The target is an SH3 domain-containing protein from Pleosporales.

Target sequence: MSNTPRRPRLQPRPIRVKAIHAFSAQRSSELSLSPGDEIVVCEINEIGWTFGRCLANGRSGWFPITYTEDVGVEMTLERL

Starting antibody Fv, numbered sequentially along each chain: VH: EVQLVQSGAEVKKPGESLKISCKGSGYTFTNHGIGWVRQMPGKGLEWMGIIYPLASVTRYSPSFQGQVTISADKSISTAYLQWSSLKASDTAMYYCAREENLGRGFGFWGQGTLVTVSS VL: DIVMTQSPDSLAVSLGERATINCKSSQSLFRLVLNKNLLAWYQQKPGQPPKLLIYWASKRASGVPDRFSGSGSGTDFTLTISSLQAEDVAVYYCQQSLKTPFTFGQGTKVEIK

Structure prediction before any mutation:
Amino acid sequence: MSNTPRRPRLQPRPIRVKAIHAFSAQRSSELSLSPGDEIVVCEINEIGWTFGRCLANGRSGWFPITYTEDVGVEMTLERL
Amino acid sequence: EVQLVQSGAEVKKPGESLKISCKGSGYTFTNHGIGWVRQMPGKGLEWMGIIYPLASVTRYSPSFQGQVTISADKSISTAYLQWSSLKASDTAMYYCAREENLGRGFGFWGQGTLVTVSS
Amino acid sequence: DIVMTQSPDSLAVSLGERATINCKSSQSLFRLVLNKNLLAWYQQKPGQPPKLLIYWASKRASGVPDRFSGSGSGTDFTLTISSLQAEDVAVYYCQQSLKTPFTFGQGTKVEIK
Repeated sequence: MSNTPRRPRLQPRPIRVKAIHAFSAQRSSELSLSPGDEIVVCEINEIGWTFGRCLANGRSGWFPITYTEDVGVEMTLERL
Repeated sequence: EVQLVQSGAEVKKPGESLKISCKGSGYTFTNHGIGWVRQMPGKGLEWMGIIYPLASVTRYSPSFQGQVTISADKSISTAYLQWSSLKASDTAMYYCAREENLGRGFGFWGQGTLVTVSS
Repeated sequence: DIVMTQSPDSLAVSLGERATINCKSSQSLFRLVLNKNLLAWYQQKPGQPPKLLIYWASKRASGVPDRFSGSGSGTDFTLTISSLQAEDVAVYYCQQSLKTPFTFGQGTKVEIK
């Protein structure tokens, strides 16, 4: 699989959140959280289930957004 | 229709234990946190803590940490607030409230449970 | 903990006049991932549980009359009742829902002058 880098865009990066509660995935579609994990947020549904990728282990899945807080301010000008 | 129905009023003596309940209906219980709020006679609202029933995560206000236990039974859609040893200063109205998702505050409230603790 | 401070503690307003209540938080209430200020306003009448009026600082909850509006961002927020009605006599509370403990303001009692 090719992993050729693109020239960085000047656009804002996707928003990251940090887990503040543990969450154990109960389905293969879910992402387990340990407090302190940082997750790049891709999508949030209307009831607060959130799809994202954990930076520490590269795994992706759904987790509850309420178990997280914003990571310190990034150079992000747009929001999800 | 979403409803939170609390257990009835209690009259207790200092040192007694108590567990009051909040039964949710009309929604998927594990999709929302249930918070507990104290209102002492003639006073404002004090947030005590919350349970997220999905993973049984609890968070307490520092003022209530170690003073009460918040729990839930998902099988009967019920949250609980309990004391192991009541004090006269625990005399108050206690509300449960459902946290709305996405930071929308607390949209549904129980009717309140009056707890009176006197010698 | 995020401290929520309301002003004034009480106010008296003539029927049909504007009532304005301020709420200040000790930290910004903005949640970037949601793009919202996580500030709510509640009304509580004697003998009743609180009722949610406003969430996300400015969004009216279902069934709340148009005379209630919320504004502000960051740390400074305002509830406005554009034309006070007799049934609006109550205590009003702000609350943040950014970080536990989800603290309330001390309340503002609104009365008819």

Every structure and binding effect described here is a computed prediction, not a measurement.

## Step 1: VH 31 and 57

How would binding shift if VH took on N to E at position 31 and V to R at position 57?

It would likely weaken, so neither swap stays. In CDR-H1, N31 grazes target I47 and W49, while E31 grazes only I47. In CDR-H2, R57 keeps valine's packing against target H21 and Y67 and adds a hydrogen bond to H21. VL L32 also reaches target V73. These contacts do not explain the decline.

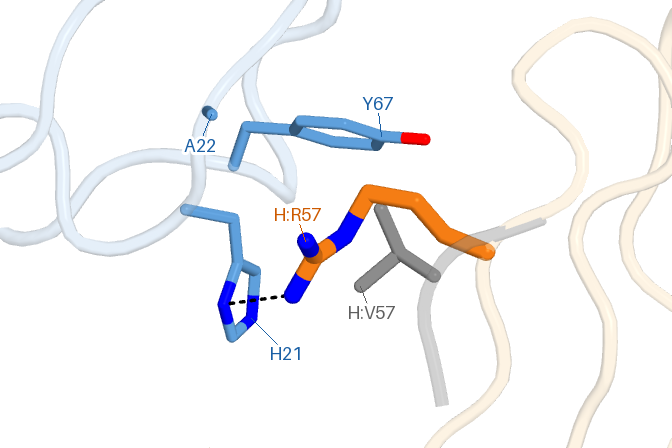
VH V to R at position 57 near target H21 and Y67, with the old side chain gray, the new one orange and target residues blue. Only one of the repeated predictions is pictured each time, with dashes for its possible hydrogen bonds; the text goes by what most predictions agree on, which may be fewer bonds.

## Step 2: VL 33

What does V to W at VL position 33 mean for target engagement?

Probably much weaker engagement, and the valine stays. In CDR-L1, V33 nestles against target I15, V17, V41 and I65, and its backbone hydrogen-bonds to D70. The tryptophan variant cannot be placed reliably, suggesting that its ring is too bulky for this hydrophobic patch.

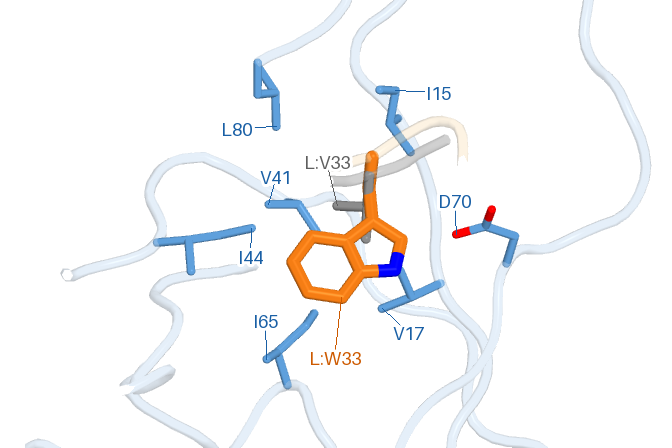
VL V to W at position 33, laid onto the earlier pose, near target I15, V17, V41 and I65.

## Step 3: VH 102 and VL 32

Should I be worried or hopeful about L to R at VH position 102 with L to Y at VL position 32?

Worried: binding is predicted to worsen, and both are dropped. In CDR-H3, L102 lies against target E46, whereas R102 meets G48 and forms no salt bridge. In CDR-L1, Y32 keeps the backbone hydrogen bond to target D70 but trades leucine's hydrophobic contact with I15 for packing on D70. Either change could be responsible.

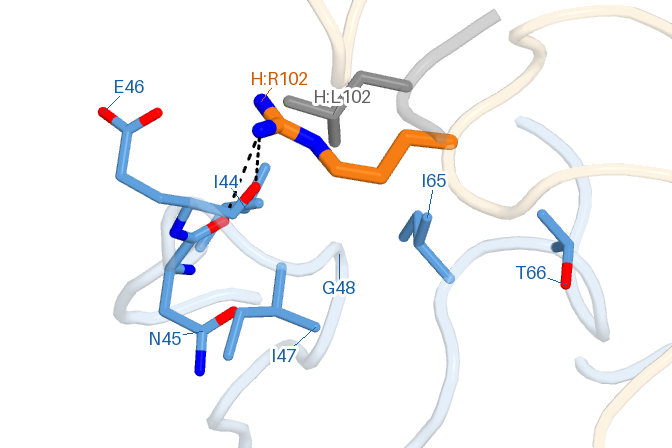
VH L to R at position 102 near target E46 and G48.

## Step 4: VH 54 and VL 30

What is the expected outcome of L to E at VH position 54 with F to Y at VL position 30?

Probably diminished binding, so the working design stands. In CDR-H2, L54 rests on target F23 and W49, but E54 meets S24 instead, and VH A55 loses target Y67. VL residue 30 only brushes target D70 either way. A charged group plausibly suits the aromatic surface poorly, though this pair cannot establish that.

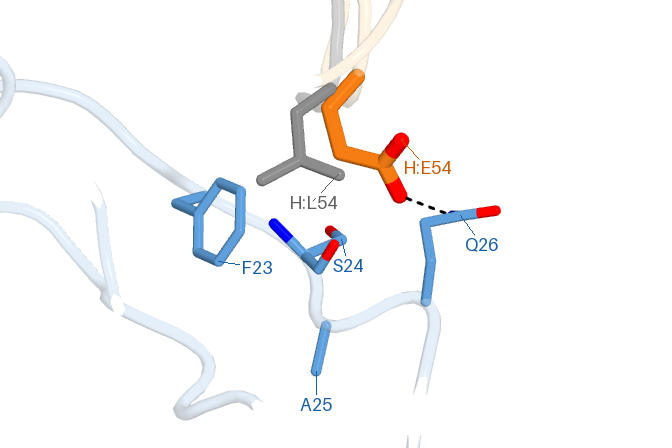
VH L to E at position 54, with the old binder laid onto the new pose, near target F23 and S24.

## Step 5: VH 52 and 54

Is VH expected to keep, gain or lose binding with Y to N at position 52 and L to V at position 54?

It is likely to lose some, and both are discarded. In CDR-H2, N52 still packs against target Y67, as tyrosine does, and adds a hydrogen bond to it. The shorter V54 keeps target F23 but exchanges W49 for Q26. VH V57 loses target H21, and VH L102 moves from target E46 to I44. The new bond may not repay the lost aromatic packing.

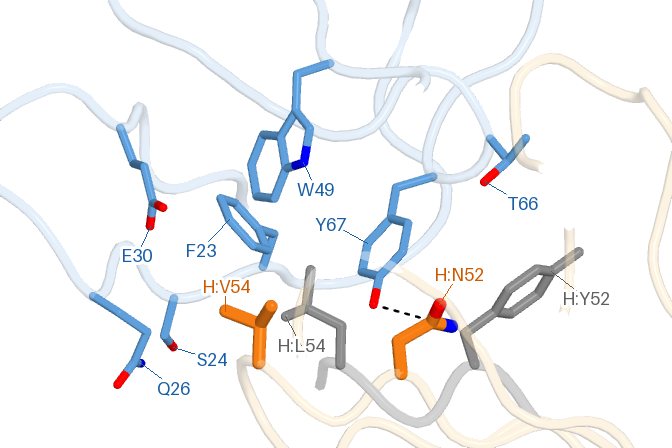
VH Y to N at position 52 and L to V at position 54 near target F23, Q26, W49 and Y67.

## Step 6: VL 31 and 34

Should I expect R to L at VL position 31 with L to F at VL position 34 to leave binding intact, or change it?

Expect a large change for the worse; neither is kept. In CDR-L1, R31 hydrogen-bonds to target T68 and its backbone, packs against E69 and D70, and forms a salt bridge with D70. L34 only skims target I44. The variant has no dependable pose. Leucine cannot replace arginine's polar bonds, a likely cause, though F34 may contribute.

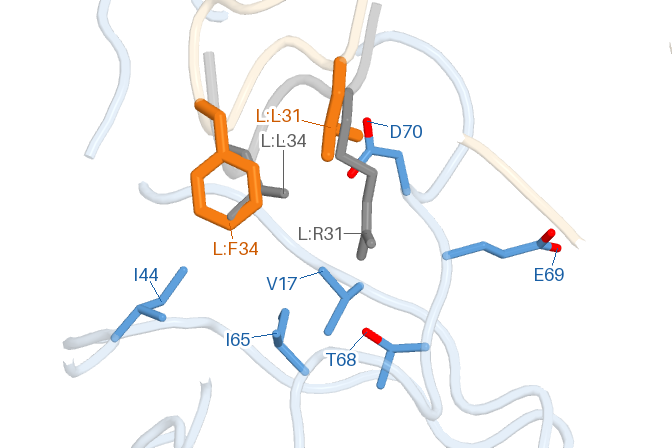
VL R to L at position 31 and L to F at position 34, laid onto the earlier pose, near target I44, T68 and D70.

## Step 7: VH 103 and VL 33

How would binding respond to G to F at VH position 103 with V to S at VL position 33?

It would probably strengthen, and both enter the working design. In CDR-H3, G103 has no lasting contact, while F103 lies against target I65 and T66. VL S33 gives up valine's hydrophobic patch but keeps the backbone bond to target D70 and adds a side-chain one. VL L34 settles against target I44, and VH N101 loses its bond to the target I47 backbone. The ring, the hydroxyl or both may supply the gain.

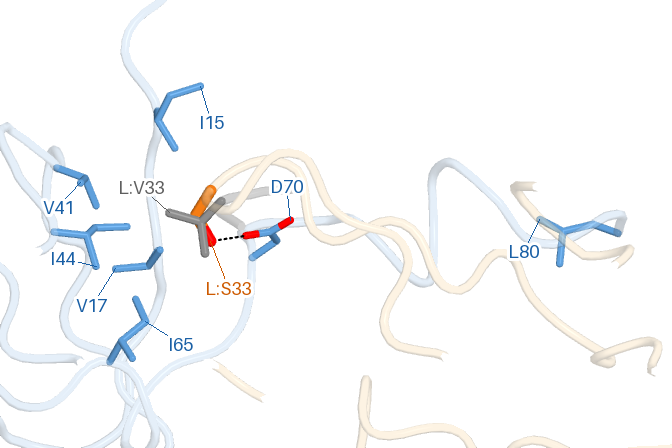
VL V to S at position 33 near target I15, V17, I65 and D70.

## Step 8: VH 102

What follows for target engagement from L to T at VH position 102?

Probably far weaker engagement, so leucine remains. L102 now touches target E46 and G48, whereas T102 touches G48 and I65. VH N101 regains its bond to the target I47 backbone, but VH A55 loses a backbone bond to target Y67 and VL L34 leaves target I44. Leucine's shape seems to matter, since both shorter threonine and longer arginine miss E46.

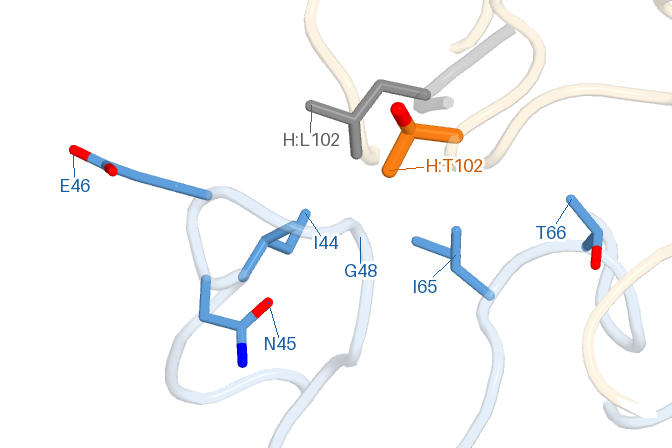
VH L to T at position 102 near target E46, G48 and I65.

## Step 9: VH 99 and 102

Should I welcome or worry about E to D at VH position 99 with L to Y at VH position 102?

Worry, because binding is predicted to worsen sharply, and both are rejected. In CDR-H3, E99 only brushes target T66, while L102 rests on target E46 and G48. No trustworthy pose emerges for the variant. Tyrosine may fit leucine's space badly, but D99 could also disturb the loop.

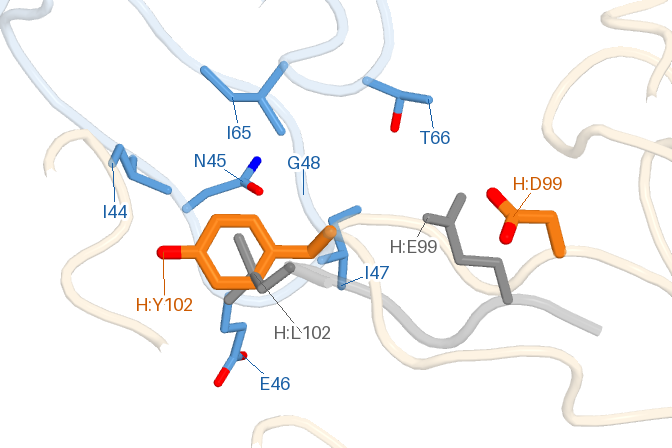
VH E to D at position 99 and L to Y at position 102 near target E46, G48 and T66.

## Step 10: VH 55

What binding outcome is expected from A to Q at VH position 55?

Probably improved binding, and Q55 joins the working design. In CDR-H2, alanine packs against target Y67 and bonds to it through its backbone. Glutamine instead reaches target F23 and S24 and hydrogen-bonds to the S24 backbone. VL L34 gains target I65 and VL K99 gains E69, while VH Y52 loses target Y67 and VH L54 loses F23. A longer side chain with a polar tip appears to suit this loop.

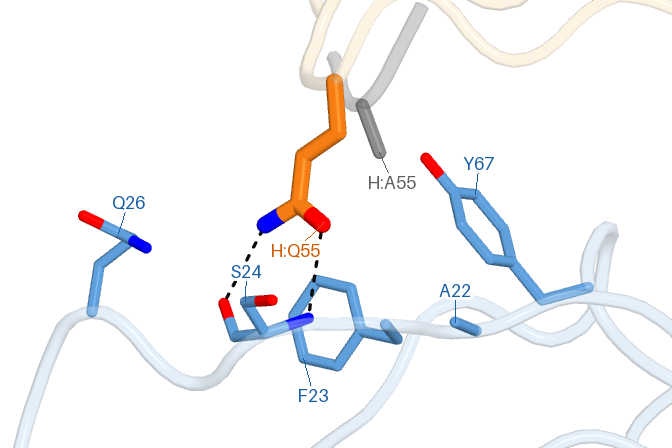
VH A to Q at position 55 near target F23, S24 and Y67.

## Step 11: VH 57 and 99

Would VH keep, gain or lose binding with V to P at position 57 and E to L at position 99?

It is likely to gain, and both are carried forward. Like valine, P57 rests on target H21 and Y67, and residue 99 still only grazes target T66. VH Y52 packing and the VH Q55 backbone bond return to target Y67, while VH L102 loses target G48 and VL L34 loses I65. Proline may steady CDR-H2, or removing a charge may help; the pair leaves this open.

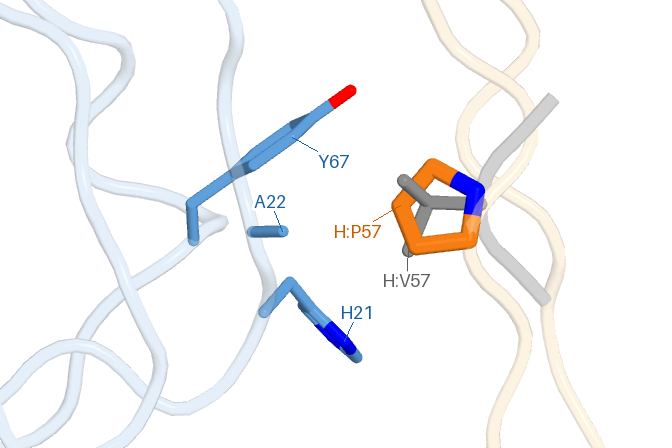
VH V to P at position 57 near target H21 and Y67.

## Step 12: VH 52

Should I expect Y to F at VH position 52 to preserve binding or alter it?

Expect it to stay about the same, so the working design keeps tyrosine. Y52 contacts target H21, T66 and Y67, and F52 retains the latter two. The hydroxyl seems dispensable, with the ring providing the useful packing.

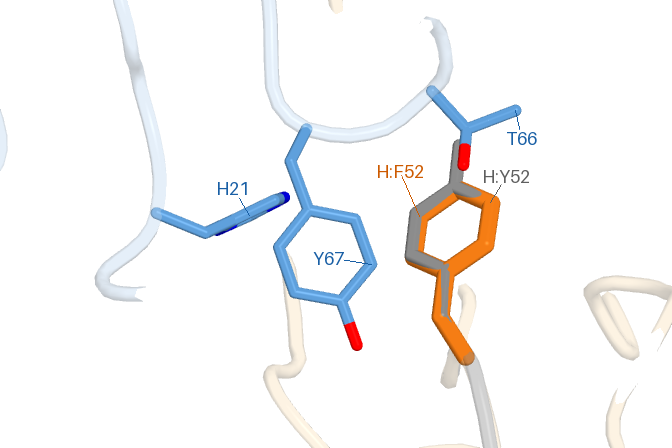
VH Y to F at position 52 near target H21, T66 and Y67.

## Step 13: VH 55 and VL 32

How would binding shift with Q to L at VH position 55 and L to N at VL position 32?

It would likely weaken, and neither is adopted. VH L55 packs against target F23 and Y67 but lacks glutamine's hydrogen bonds to S24 and Y67. VL N32 keeps the backbone bond to target D70 but loses leucine's contact with I15. Either loss could account for the result.

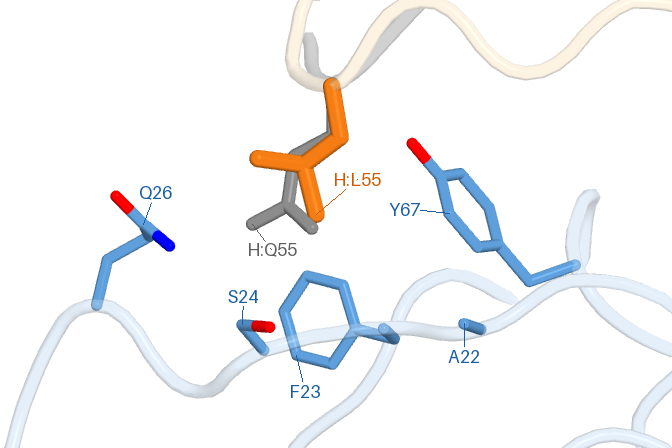
VH Q to L at position 55 near target F23, S24 and Y67.

## Step 14: VH 54

What is the predicted consequence of L to A at VH position 54?

Probably much weaker engagement, so L54 stays. Leucine leans on target W49, while alanine holds no steady contact. VH Q55 also loses its backbone bond to target Y67, although VH L102 regains target G48. Reaching W49 with a hydrophobic side chain appears important, as glutamate and valine miss it too.

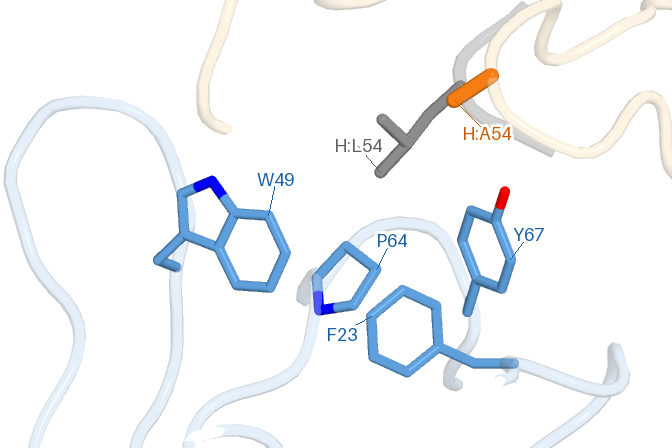
VH L to A at position 54 near target F23, W49 and Y67.

## Step 15: VH 103 and VL 34

Should I be hopeful or worried about F to G at VH position 103 with L to M at VL position 34?

Worried: predicted binding falls steeply, and both are dropped. VH F103 rests on target T66, and glycine leaves no lasting contact. VL M34 packs against target I65, whereas leucine only skims I44. Losing the ring is a plausible cause, but the methionine may share responsibility.

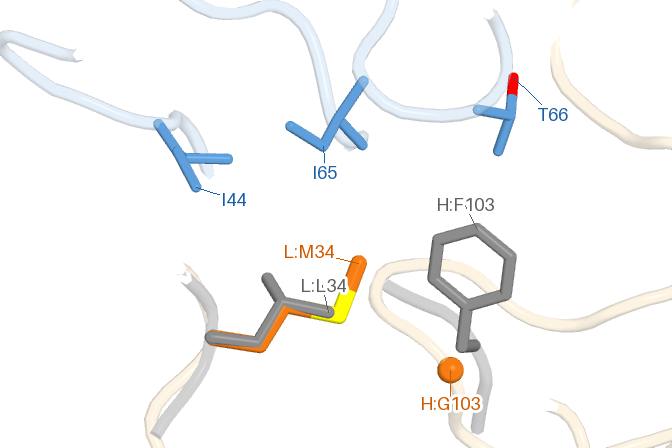
VH F to G at position 103 and VL L to M at position 34 near target I44, I65 and T66.

## What this target wants

The best design comes from step 11 and is predicted to bind far better than the start, with a confidently modelled interface. It carries VH Q55, P57, L99 and F103, plus VL S33.

Final sequence: VH: EVQLVQSGAEVKKPGESLKISCKGSGYTFTNHGIGWVRQMPGKGLEWMGIIYPLQSPTRYSPSFQGQVTISADKSISTAYLQWSSLKASDTAMYYCARLENLFRGFGFWGQGTLVTVSS VL: DIVMTQSPDSLAVSLGERATINCKSSQSLFRLSLNKNLLAWYQQKPGQPPKLLIYWASKRASGVPDRFSGSGSGTDFTLTISSLQAEDVAVYYCQQSLKTPFTFGQGTKVEIK

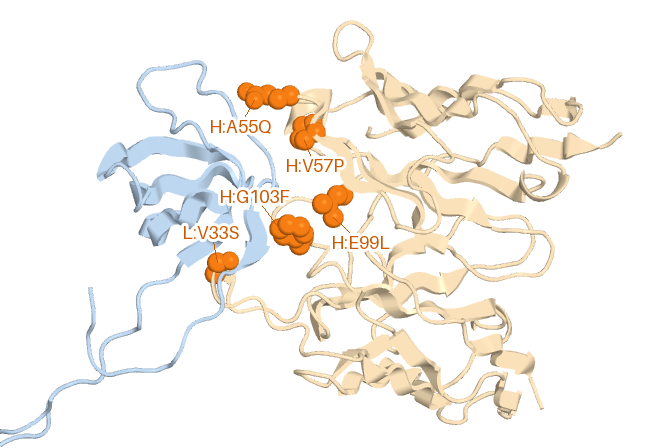
The final complex, with the target pale blue, the binder pale orange and side chains that differ from the start as orange spheres.

In CDR-H2, the predictions favor an aromatic ring at 52 against target T66 and Y67, leucine at 54 against W49, and glutamine at 55 bonding to the S24 backbone. VH P57 and R59 cover target H21. In CDR-H3, they favor leucine at 102 against target E46 and phenylalanine at 103 against T66. In CDR-L1, they favor arginine at 31 for target T68 and D70, leucine at 32 for I15, and a small residue at 33, where serine bonds to D70.

The clearest things to avoid are tryptophan at VL 33, alanine at VH 54 and threonine at VH 102, each predicted to be very costly alone. The preferences at VH 57, 99 and 103, at VL 31 and 32, and for serine at VL 33 are less certain because they rest on paired swaps.